# Reading a minibinder interface, mutation by mutation

The starting design was an 82-residue minibinder modelled with a loop, a strand and a helix against its target, a ubiquitin-like domain-containing protein from Rhizophagus. Every structure and effect on binding described here came from computation, not experiment.

Target sequence: MDDNNITINCLIIPIGKLMNIPCIKVMQSITIGRSRGYSELKTAIQSRLGVPFNQIPLKICIIQVGSTIEREMDMHEDFIDIFDEEPKAEHFHFTVYPK

Starting design: MKYKKVETEITEVGDRAEVTVRLYLDVKDPKKLEEVEGLVKKDGDGYYLEMEAEVPKEAAEKKAKSLAELIISLFERYVLNQ

This is the structural model for those sequences.
């Protein structure tokens, strides 16, 4: 594989402090280096949310492929550790909650 | 308790679609819904959870199915498993 990037679909759950995000921001498709991980994803999501939502503490969960089962993303994981194969564009890959 | 039903609605606008998912609840005590307050809507004497997302229209059917499965999971985790 020659592609250093992956494209992941993150679903921002509009509960709690995130309850007022516009619906256009709920689904965030992010293209990011596959050797990146938690810190870079959090920063990208905060940037996409923008003011005033970008200061809200976030919890990022991984959606297991082909299911609705979630687990909290470890701050030491990178996308190589998470994805055995190219993430499919039709799936949601992460959920994002206010912490 | 359980949920009563799930509904999905897809509204196309140009090359995009707004996908709306509604989970109708059999919940009498609104305090059980505090963790998901941003999703809660009232329909007469009942409640439903609603999520809306804008997606490319060619993905709308699959995203609607995925969103419906997710909203059920959120209800189970944040409402039932409190």
């Amino acid at each position: 594989m020659d592609d250093n990037n992956i494209t992941i679909n993150c679903l921002i759950i509009p509960i709690g402090k995130l309850m007022n995000i516009p619906c256009i921001k709920v689904m965030q498709s992010i293209t990011i280096g596959r050797s990146r991980g938690y810190s870079e994803l959090k920063t990208a999501i905060q940037s996409r949310l923008g003011v005033p939502f970008n200061q809200i503490p976030l919890k990022i969960c991984i959606i297991q492929v082909g299911s609705t089962i979630e687990r909290e993303m470890d701050m030491h994981e990178d996308f190589i550790d998470i994805f055995d194969e190219e993430p499919k564009a039709e799936h949601f890959h992460f959920t994002v909650y206010p912490k | 308790m359980k949920y009563k039903k799930v509904e999905t609605e897809i509204t196309e606008v140009g090359d995009r679609a707004e996908v709306t998912v509604r989970l109708y609840l059999d919940v009498k005590d609104p305090k059980k819904l505090e963790e998901v307050e941003g999703l809660v809507k009232k329909d007469g004497d009942g409640y439903y959870l609603e999520m809306e997302a804008e997606v490319p229209k060619e993905a709308a059917e699959k995203k609607a199915k995925s969103l419906a499965e997710l909203i059920i999971s959120l209800f189970e985790r944040y409402v039932l498993n409190q």

The binder's loop rested on target P14, I15 and M19, and its strand 4 ran past target L11, C23, I24 and V26. Its helix 2 stretched from the target's A89–F92 loop to target I13, E70 and Y97.

## Across the loop, strand and helix

Round 1 made L39A+K63R, and predicted binding was far weaker than for the starting design. Binder L39 had touched target P14 and I15, while K63 had hydrogen-bonded to the backbone of target A89 and H91. The variant could not be placed reliably, so its contacts were unknown.

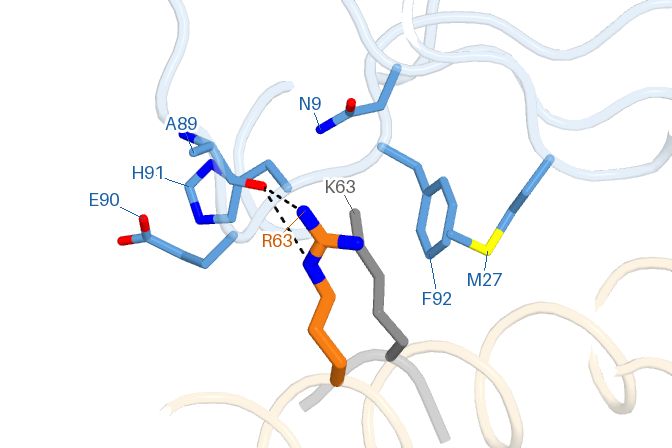
Binder K63R, with the old side chain in gray and the new in orange, beside target N9, M27 and A89–F92 in blue. Dashes in these pictures mark polar contacts in a single prediction; the text follows the consensus of the predictions, so the two can differ.

E52M+E69H, in round 2, was expected to reduce affinity sharply. Binder E52 had leaned on target C23, and E69 in helix 2 had only grazed target T68. Both mutations removed negative charge, but no dependable pose emerged to explain the loss.

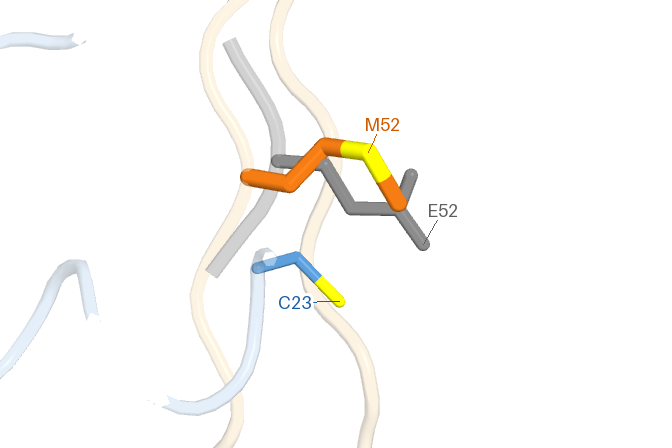
Binder E52M near target C23, overlaid on the earlier pose.

Round 3 tried L39W+L70I and gave much weaker predicted binding, with an uncertain pose. Binder L70 had contacted target L11 and T95. Tryptophan may have been too bulky beside target P14 and I15, though it was not tested alone.

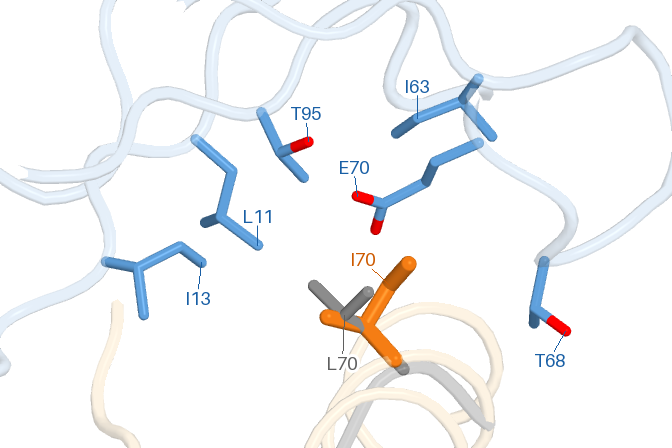
Binder L70I on the earlier pose, near target L11, I63 and T95.

## The end of helix 2 and the loop

With L74M+R77H in round 4, predicted binding hardly changed, and the starting design remained the running best. Binder M74 kept leucine's contact with target I13 but not Y97. H77 gave up arginine's salt bridge to target E70 and hydrogen bond to target Y97. Binder L70 shifted from target L11 and T95 to I63, T68 and F92, perhaps compensating.

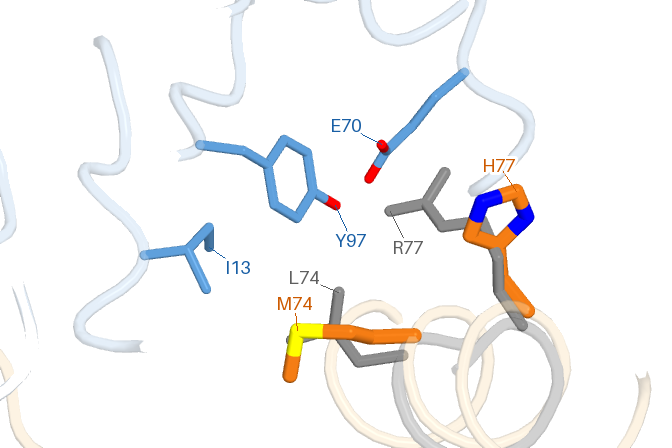
Binder L74M+R77H with target I13, E70 and Y97.

Round 5, R77A+Y78S, was expected to reduce affinity greatly. Binder R77 and Y78 had both met target Y97. Their short replacements probably could not reach it, although the new complex was too uncertain to tell.

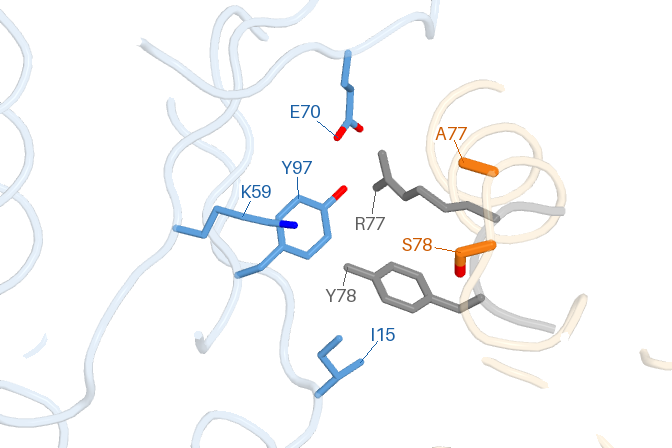
Binder R77A+Y78S overlaid on the earlier pose, with target I15, K59, E70 and Y97.

Predicted binding fell steeply with E37I+E54R in round 6. The binder's glutamates had lain against target M19 and I24, respectively. Without a trustworthy pose, the branched loop residue and the strand's reversed charge remained equally plausible causes.

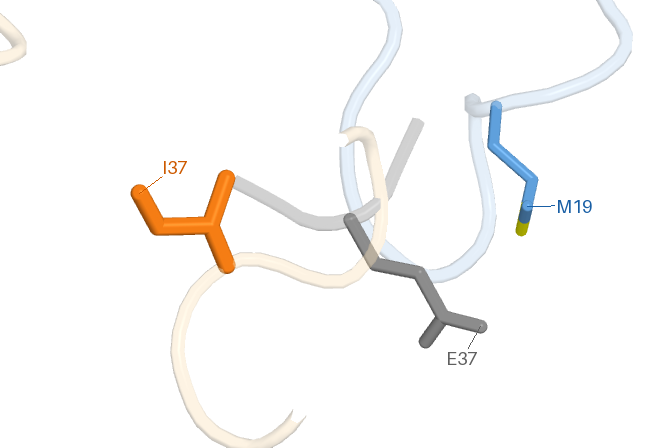
Binder E37I beside target M19, using the earlier pose.

Round 7 introduced R77M+Y78L, which left predicted binding far weaker and the placement unresolved. Even sizeable hydrophobic residues did not replace the original pair, hinting that target Y97 favored an aromatic neighbor.

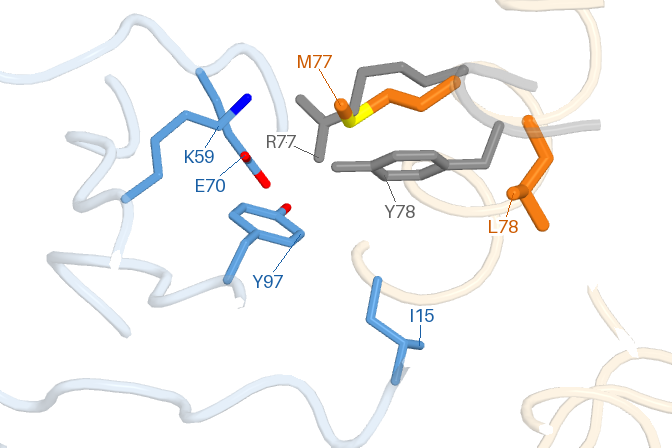
Binder R77M+Y78L on the earlier pose, with target I15, K59, E70 and Y97.

In round 8, E35P+L74K was expected to reduce affinity severely. Binder E35 had brushed target I15, and L74 had nestled against target I13 and Y97. No reliable arrangement was found; proline may have constrained the loop, or lysine may have put charge on a nonpolar patch.

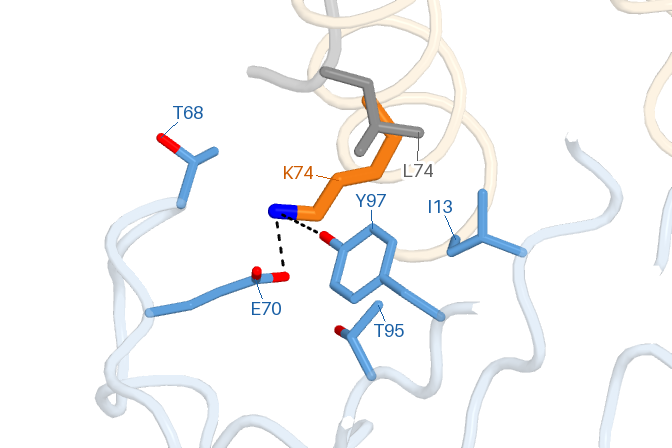
Binder L74K among target I13, E70, T95 and Y97.

## Strand 4 and the surface around target F92

E52D+A53E made predicted binding much weaker in round 9. Binder E52 had met target C23, and the small A53 had sat against target V26. A larger, charged residue plausibly suited that valine poorly, but the variant's position was too doubtful to confirm it.

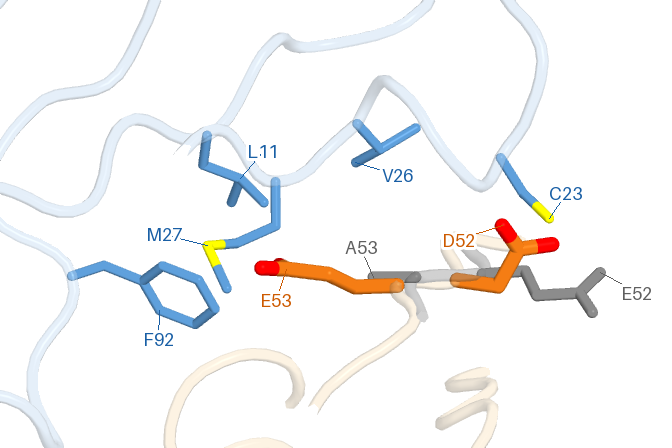
Binder E52D+A53E laid onto the earlier pose, near target C23, V26 and M27.

Round 10 tested E37F+S66W, and predicted binding dropped a long way. Large rings replaced the binder side chains facing target M19 and F92, respectively. Crowding was one possible cause, though no credible pose was available.

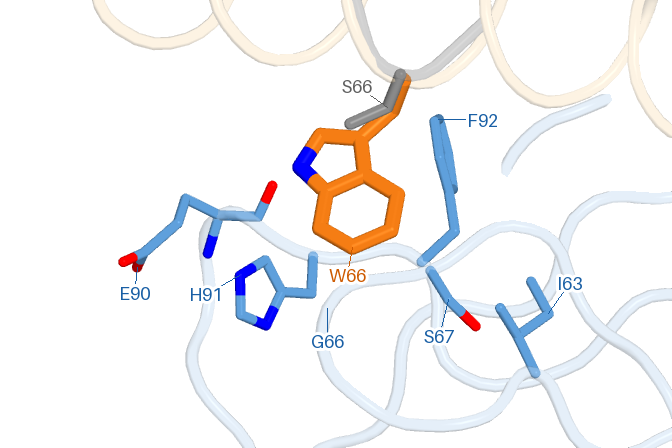
Binder S66W superimposed on the earlier pose, near target I63, H91 and F92.

Round 11, E52T+K63L, was expected to enhance affinity greatly and became the running best. Binder T52 still touched target C23. L63 traded lysine's hydrogen bonds to the target backbone for packing across target E90, H91 and F92. Binder A59 gained target E90 and binder L67 gained target F92, while L70 loosened from target L11 and T95. Nonpolar packing around the phenylalanine may have driven the gain, but neither mutation was isolated.

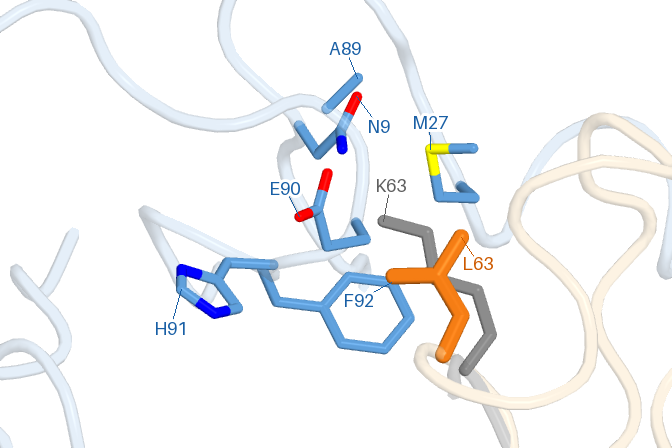
Binder K63L with target N9, M27 and A89–F92.

On that new background, L63Y+S66M gave weaker predicted binding in round 12. Binder Y63 added hydrogen bonds to target N9 and the A89 backbone, plus contact with target M27, and M66 reached target H91 as well as F92. Binder L74, however, lost target I13. The larger residues may have unsettled the helix farther along.

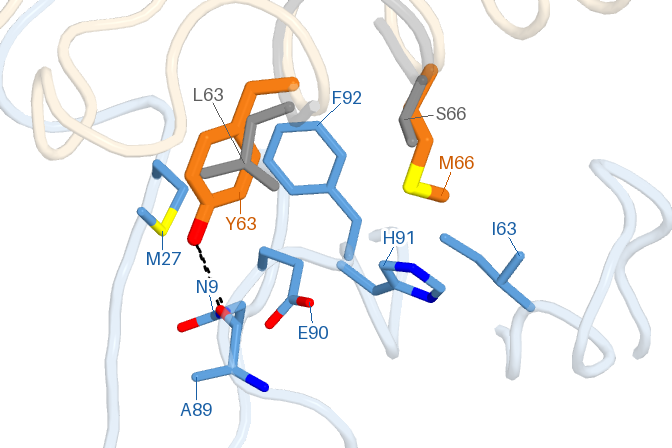
Binder L63Y+S66M beside target N9, M27, A89, H91 and F92.

## Helix 2 and the interface edges

Round 13 made R77F+Y78H, with predicted binding about level with the running best, and was not carried forward. Binder F77 had no lasting target partner, H78 kept target Y97 but lost I15, and binder L70 gained target I63. This suggested that the salt bridge was dispensable and that another ring could serve at position 78.

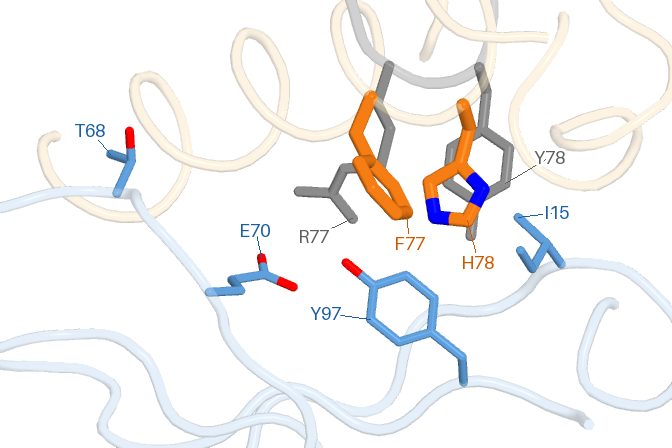
Binder R77F+Y78H with target I15, T68, E70 and Y97.

E18L+E37L, in round 14, was expected to leave affinity essentially unchanged and was set aside. Binder position 18, in strand 2, skimmed target C23 with either residue. L37 touched target M19 more lightly than glutamate had, apparently at little cost.

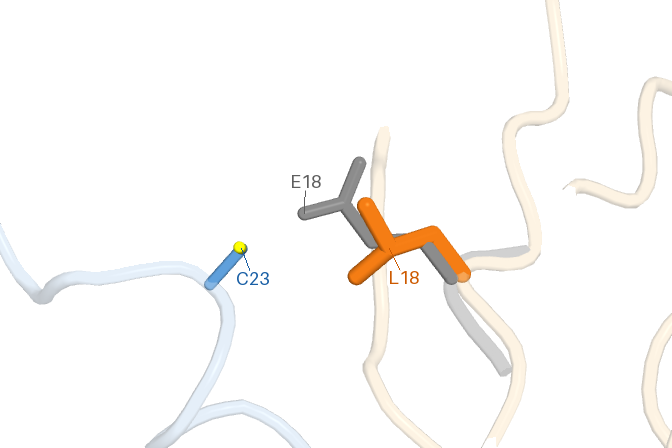
Binder E18L next to target C23.

Round 15 combined L70I+R77F; predicted binding stayed similar, and the running best stood. Binder I70 settled against target L11, I63 and F92, which leucine had only brushed. That may have offset the lost salt bridges from binder R77 to target E70 and binder K62 to target E90.

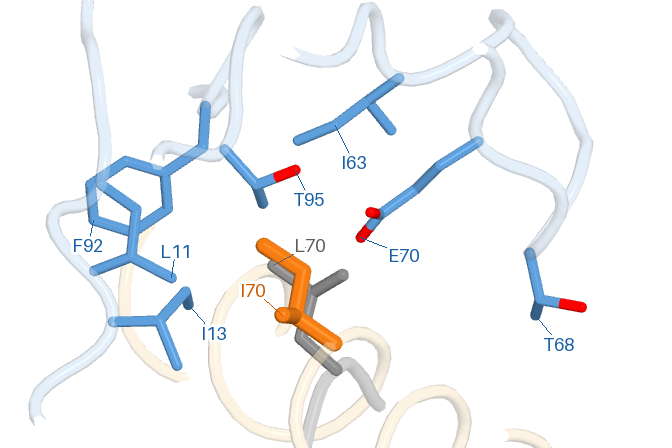
Binder L70I among target L11, I63 and F92.

## Around target G16, E90 and C23

With V36L+A59N in round 16, predicted binding was stronger, making this the running best. Binder L36 touched target I15 less than valine had, and N59 kept alanine's contact with target E90. Elsewhere, binder E37 gained a backbone-to-backbone hydrogen bond with target G16 and L70 gained target I63, although binder K62 lost its salt bridge. The benefit may therefore have been indirect.

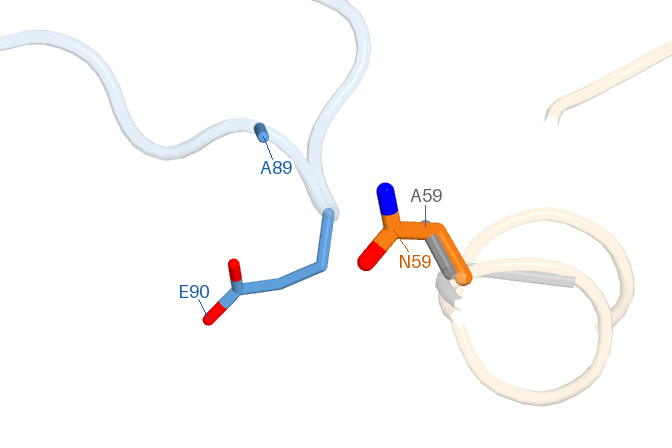
Binder A59N beside target A89 and E90.

Round 17, E37P+N59A, was expected to reduce affinity. Binder A59 still met target E90 and L36 closed in on target I15, but P37 only grazed target I15, G16 and M19. The hydrogen bond to G16 disappeared, possibly because proline restricts the backbone and lacks an amide hydrogen. Reverting position 59 may also have mattered.

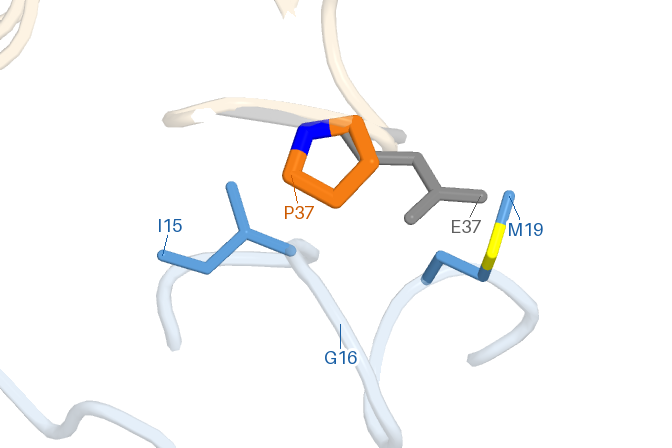
Binder E37P with target I15, G16 and M19.

T52F+R77F made predicted binding far weaker in round 18. Binder F52 stayed on target C23, F77 lost the salt bridge, and binder S73 gained a hydrogen bond to target T68. In the binder's loop, E37 lost target G16 and M19, and L39 lost target P14. Since R77F had been tolerated in other pairs, the bulky F52 was the likelier cause.

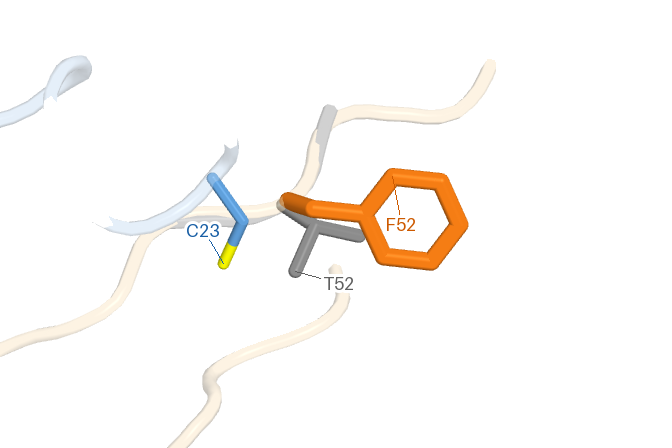
Binder T52F beside target C23.

## The whole interface

The overall best was the round 16 design, carrying V36L+E52T+A59N+K63L. Its interface was modelled with confidence, and its predicted binding was far stronger than the starting design's.

Final design: MKYKKVETEITEVGDRAEVTVRLYLDVKDPKKLEELEGLVKKDGDGYYLEMTAEVPKENAEKLAKSLAELIISLFERYVLNQ

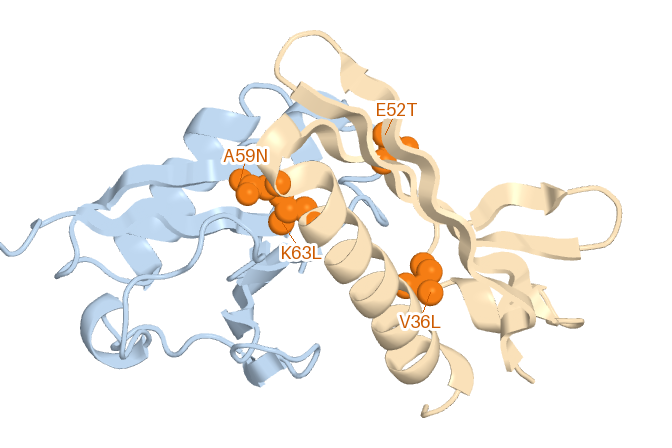
The final complex, with the target in pale blue, the binder in pale orange and the mutated side chains as orange spheres.

The predictions favored a largely nonpolar helix face: binder L63, L67 and L70 around target F92, a small S66 beside them, and L74 and a ring at 78 against target Y97. On the strand, they favored a compact T52 at target C23 and a small A53 at target V26. In the loop, they favored L39 on target P14 and I15, and a backbone at 37 able to bond with target G16. Binder L36 and N59 helped as a pair, while the R77 salt bridge appeared optional.

The predictions disfavored variants with large aromatics at binder 39, 52 or 66, charge at 53 or 74, proline in the loop, or no ring at 78. Because every round changed two residues, these single-position preferences remained inferences.